# Side chains at the interface of a minibinder and Replication factor A protein 3

The target is Replication factor A protein 3 from Physalacriaceae.

Target sequence: MSTNTDVSPRVNSAHMQRFIGKTVRLPCKIKTYSTDGGSATVTTSDDGEVVVHLMPNMEITTTYAEFIGTVVDAGTLKMMGVVGMGEELDLSLVNKVVEVIHDKRFFERIFS

Starting minibinder: DEVEIDPKFLRDFEKNKKDPKKAERFVRAFAKKVYRGFRDLGFSEEESKLLTSAHVVKYMGPQYLDWAKDELSQ

All structures and binding outcomes here are computed predictions, not experimental measurements.

## The binder's N-terminus and the target's C-terminus

The first variant carries E2N. Binder Glu2 sits in the N-terminal loop, where it only grazes target Arg109. The variant ranks better than the start and becomes the parent, the design on which further swaps are made. Asn2 rests against target Ile110 and hydrogen-bonds to its backbone, while binder Asp1 gains a backbone hydrogen bond to target Arg109. The short, neutral amide may help this loop settle against the end of the target chain.

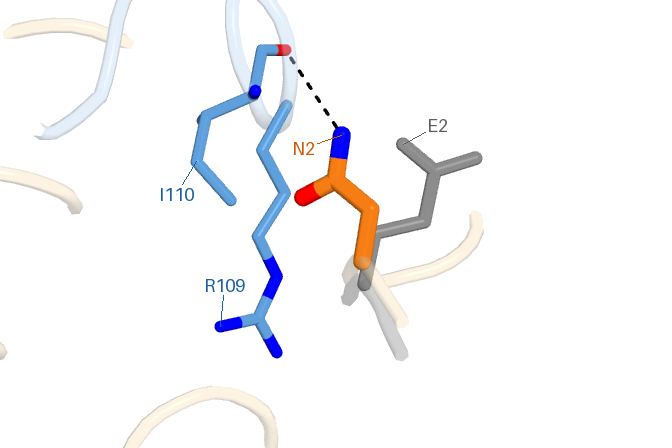
E2N beside target Arg109 and Ile110, with the old side chain in gray, the new one in orange and target residues in blue. The close-ups each come from a single predicted structure, whose polar contacts are dashed; the text counts only contacts that most of the models share.

N2Q lengthens the side chain that bonds to target Ile110 by one methylene. The result is a predicted loss. Gln2 finds no lasting partner, and binder Asp1 and Phe43 both lose contact with target Arg109. Since the amide group is unchanged, its reach is the likely problem.

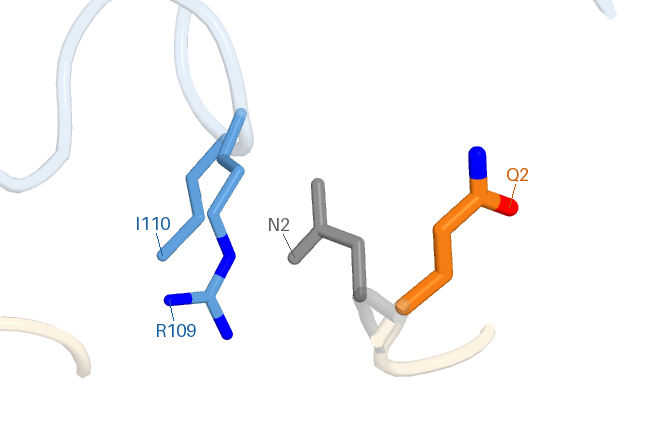
N2Q near target Arg109 and Ile110.

## The helical face and the N-terminal edge

V57I changes a residue of binder helix 3 that lies against target Arg10 and Val97 and makes a backbone hydrogen bond to Arg10. The calculation disfavors it. Ile57 keeps these contacts and also reaches target Val94, so no lost contact explains the result. The site may simply be too snug for the larger side chain.

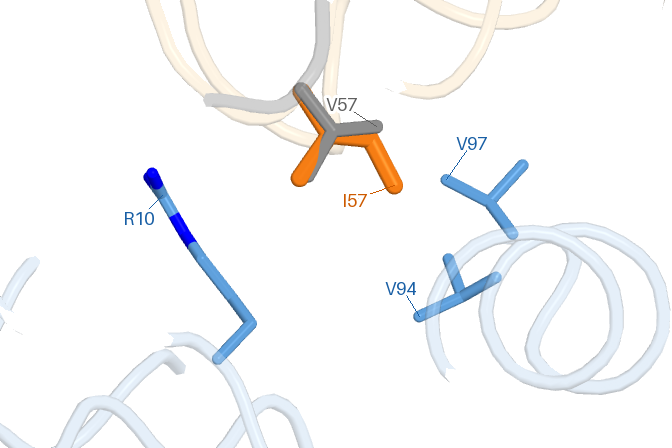
V57I among target Arg10, Val94 and Val97.

The next variant pairs N2D with L10F. Binder Asn2 bonds to the backbone of target Ile110, whereas Leu10, in helix 1, has no stable contact with the target. Together the swaps rank worse than the parent. Asp2 now meets target Ser2, and Phe10 meets target Met1. At target Arg109, binder Asp1 trades its hydrogen bond for packing and Phe43 loses contact. The binder's N-terminal region seems to shift toward the target's own N-terminus, though either swap could be responsible.

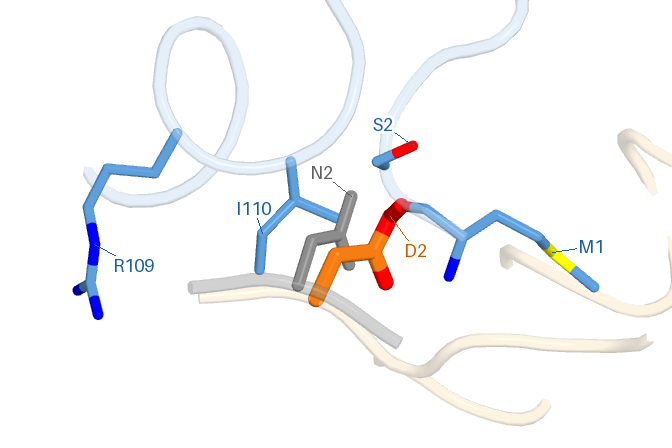
N2D with target Met1, Ser2, Arg109 and Ile110.

P62N replaces a proline in binder helix 4 that sits against target Glu66 and Met85, both on strands. The predicted loss is large. The calculation cannot place this variant on the target with confidence, so there are no new contacts to interpret. Proline offers a compact nonpolar ring and restricts the backbone, and either property could matter here.

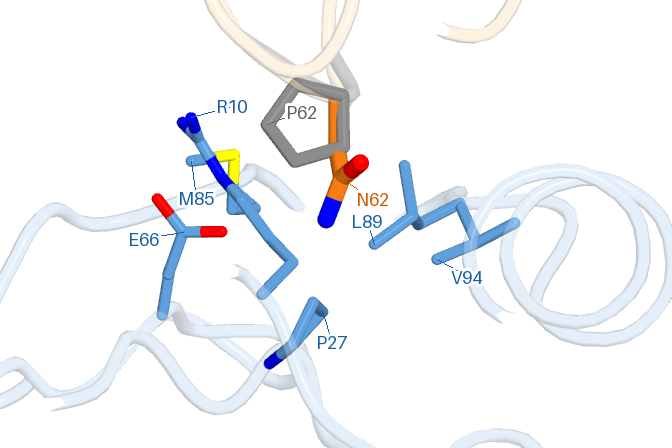
The P62N variant laid onto the parent's pose, with target Arg10, Pro27, Glu66, Met85, Leu89 and Val94.

N2R puts a long, positive side chain where binder Asn2 meets target Ile110. This variant ranks worse, and Asn2 stays. Arg2 hydrogen-bonds to the backbones of target Glu108, Arg109, Ile110 and Ser112, but binder Asp1 loses its bond to Arg109, and binder Phe43 leaves target Phe106 and Arg109. The new bonds apparently do not repay the disturbance to neighboring residues.

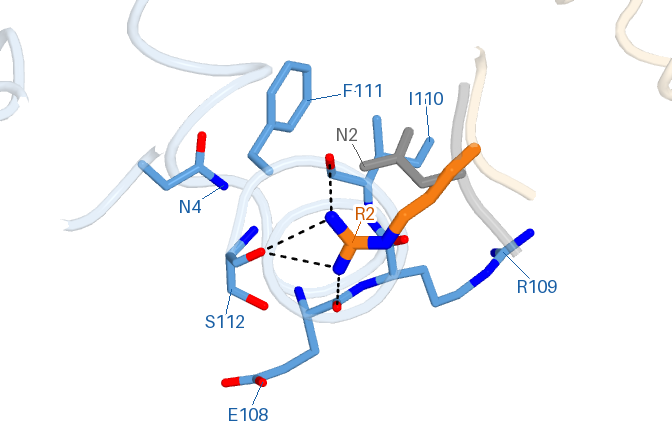
N2R alongside target Asn4 and the stretch from Glu108 to Ser112.

## Along the target's C-terminal helices

L50D introduces a charge into binder helix 3, where Leu50 lies against target Val100. The outcome is a large predicted gain, and the parent now carries E2N and L50D. Asp50 still touches Val100. Binder Glu47 recovers the salt bridge to target Arg105 seen in the starting design, and binder Pro62 gains contact with target Val94. With target Lys96 and Arg105 in the vicinity, this region plausibly suits an acid better than a leucine, even though the immediate partner is nonpolar.

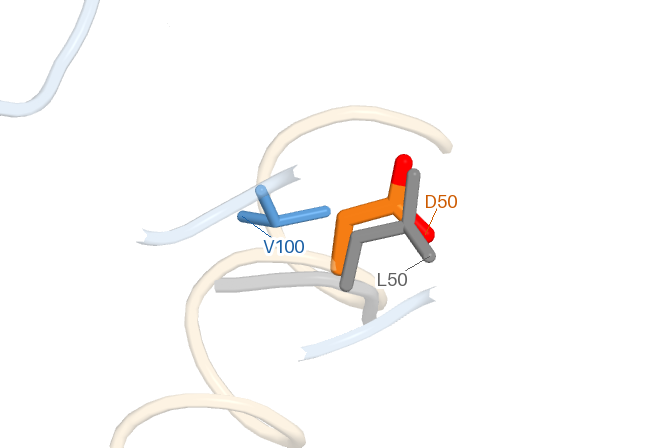
L50D next to target Val100.

F43Y adds a hydroxyl to a binder loop residue whose ring rests on target Phe106 and Arg109. The ranking is about level, so the parent keeps Phe43. Tyr43 exchanges that packing for a hydrogen bond to Arg109, while target Ile110 loses its hydrogen bond from binder Asn2 and its contact with binder Phe38. The gains and losses may roughly cancel.

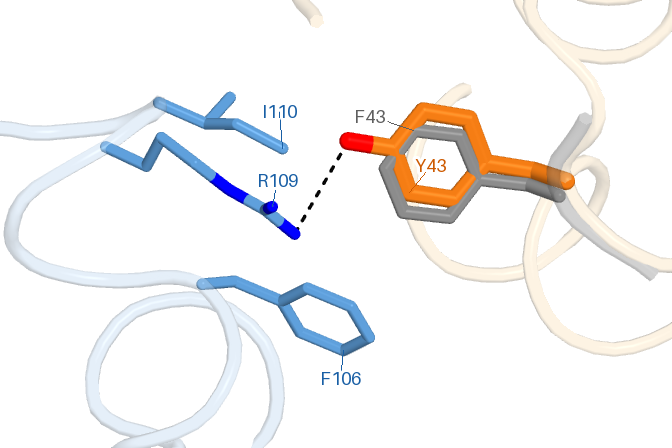
F43Y with target Phe106, Arg109 and Ile110.

In binder helix 4, K69Y replaces a lysine that leans on target Leu93. The calculation has no clear preference, and the swap is not kept. Tyr69 leans on the same leucine, which suggests that an aromatic ring and the carbon chain of lysine serve about equally well here.

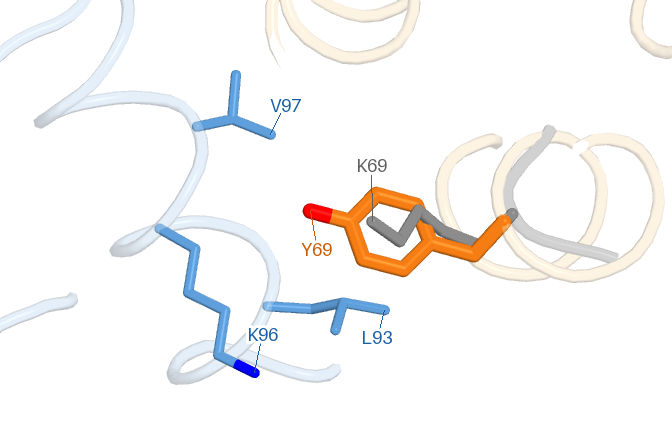
K69Y near target Leu93, Lys96 and Val97.

H55L acts on binder helix 3, where His55 contacts target Phe111. The variant ranks far worse than the parent. Leu55 also contacts Phe111, so the contacts leave the drop unexplained. Histidine's flat ring or its polarity may supply something that a branched aliphatic side chain cannot.

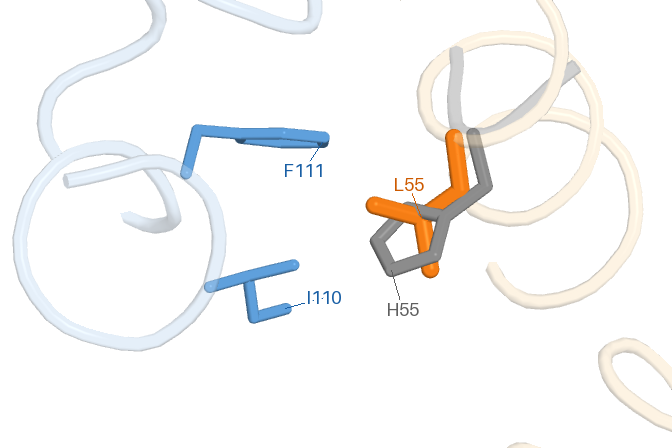
H55L beside target Ile110 and Phe111.

D50W and L51M change adjacent residues of binder helix 3. Asp50 touches target Val100, and Leu51 fits against target Phe106 and Phe111. The pair is strongly disfavored. Trp50 spreads across target Leu93, Lys96, Val97 and Val100, while Met51 retains only Phe106. Binder Phe43 also loses Phe106, and the salt bridge from binder Glu47 to target Arg105 disappears. Lost charge, added bulk and poorer packing at position 51 are all possible causes, and this variant cannot separate them.

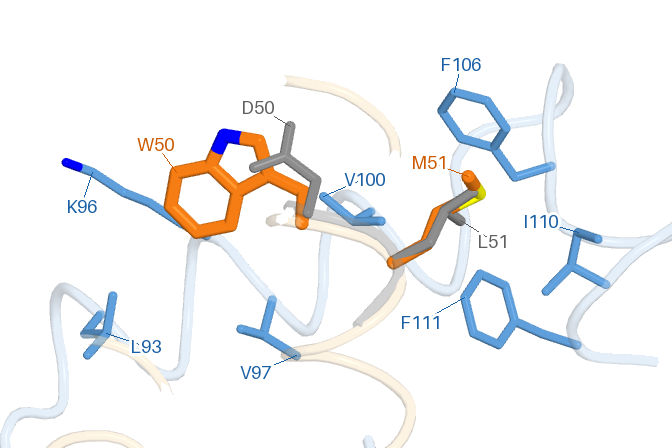
D50W and L51M with target Leu93, Lys96, Val97, Val100, Phe106, Ile110 and Phe111.

## The N-terminal loop and the acidic side chains

I5A trims a residue of the binder's N-terminal loop that has no persistent target partner. The ranking hardly moves, and Ile5 is retained. Ala5 has no partner either, but binder Asn2 loses its hydrogen bond to target Ile110, and binder Phe38 and Phe43 lose contact with target Ile110 and Phe106, respectively. These peripheral contacts appear to come and go at little cost in this parent.

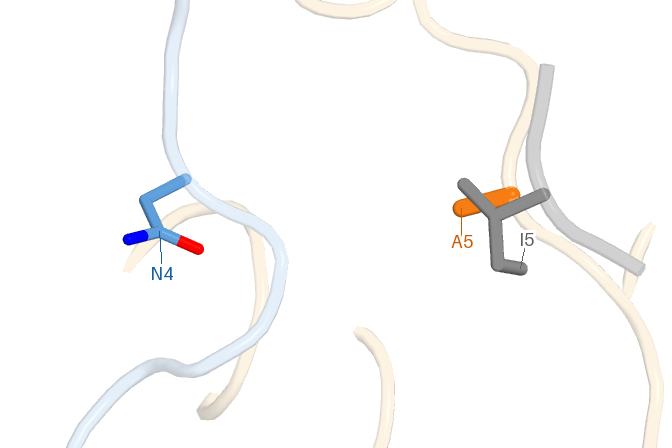
I5A and target Asn4.

E47D and S53L both fall in binder helix 3. Glu47 forms the salt bridge with target Arg105, and Ser53 just brushes target Val97. The calculation favors this variant, and both swaps join the parent. Asp47 keeps the salt bridge and adds contact with target Phe106, while Leu53 only skims target Leu93 and Val97. Binder Asp50 gains a salt bridge to target Lys96, although binder Pro62 loses target Val94. Better charge pairing along the helix is a reasonable explanation, but neither swap can be credited alone.

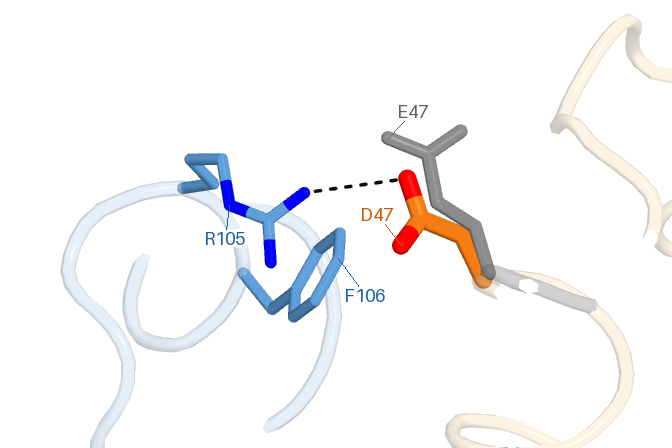
E47D beside target Arg105 and Phe106.

D47S removes the binder carboxylate that pairs with target Arg105, at a position that also contacts target Phe106. A predicted loss follows. Ser47 makes no salt bridge and only faint contact with Phe106, though binder Leu53 now rests on target Val97. This supports a role for the acid at position 47, without showing whether aspartate is better than glutamate.

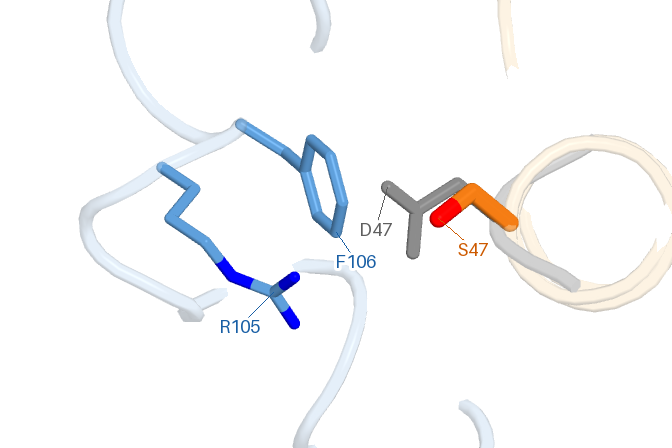
D47S with target Arg105 and Phe106.

Another variant combines N2E with D66N. The first swap restores the starting residue where binder Asn2 bonds to target Ile110. The second neutralizes Asp66 of binder helix 4, which lies near the similarly charged target Asp90. The ranking is essentially unchanged, and the parent stands. Glu2 only grazes target Arg109 and Ile110, Asn66 lightly meets target Asp90 and Leu93, and binder Phe43 loses target Phe106. Relief of charge repulsion may offset the loss of Asn2, or both swaps may matter little in this parent.

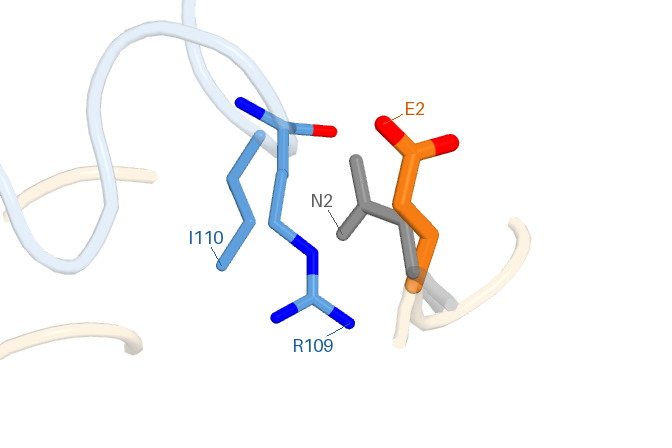
N2E near target Arg109 and Ile110.

## Across binder helices 3 and 4

D47T and L65K alter both helices at once. Binder Asp47 engages target Arg105 and Phe106, while Leu65 nestles among target Leu93, Val94 and Val97. The predicted loss is large. The binder adopts a different pose, in which Thr47 hydrogen-bonds to target Arg25 and touches target Ile68, and Lys65 has no consistent partner. Removing a salt bridge while placing a charge on a nonpolar patch probably undermines the original arrangement, though each swap's share is unknown.

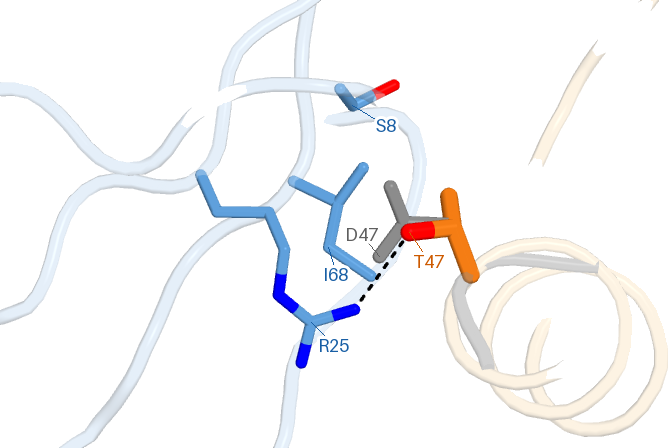
D47T with target Ser8, Arg25 and Ile68, the parent binder laid onto the new pose.

## The whole interface

The best design in the series carries E2N, E47D, L50D and S53L. It ranks far better than the start, and its interface is predicted with confidence.

Final sequence: DNVEIDPKFLRDFEKNKKDPKKAERFVRAFAKKVYRGFRDLGFSEEDSKDLTLAHVVKYMGPQYLDWAKDELSQ

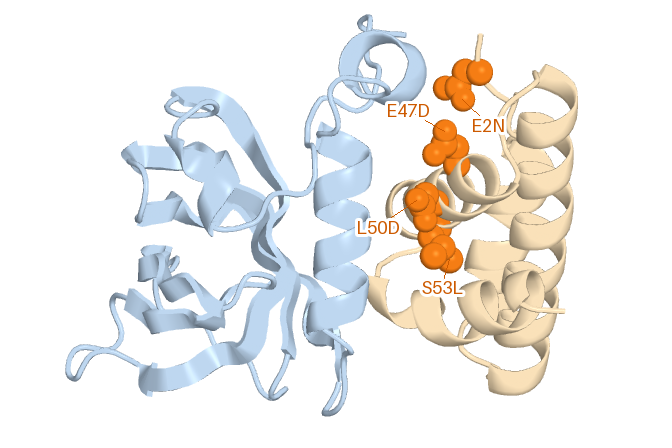
The final complex, with the target in pale blue, the binder in pale orange and side chains that differ from the start as orange spheres.

The predictions favor a binder that covers the nonpolar face of the target's C-terminal helices. Binder Leu51, Ala54 and His55 gather around target Phe111, and binder Phe38 and Phe43 cover target Ile110. Binder Val57 and Leu65 share target Val97, binder Val57 and Lys58 make backbone hydrogen bonds to target Arg10, and binder Pro62 and Gln63 rest on target Met85. Fit appears to count for more than bulk: single swaps favor histidine over leucine at position 55, valine over isoleucine at 57 and proline over asparagine at 62.

Beside this face, the predictions favor acids at binder positions 47 and 50, opposite target Arg105 and Lys96, with the clearest support for Asp50. Asparagine is the preferred residue among those tried at position 2, although its hydrogen bond seems dispensable in later parents. Positions 43 and 69 tolerate tyrosine, and position 5 tolerates alanine.

The calculation argues against giving up His55, Pro62 or the acid at 47, and against glutamine or arginine at position 2. Tryptophan at 50 and lysine at 65 also look best avoided, though each appears only alongside another swap. As Arg2 and Ile57 show, a side chain can touch more of this target and still bring a predicted loss.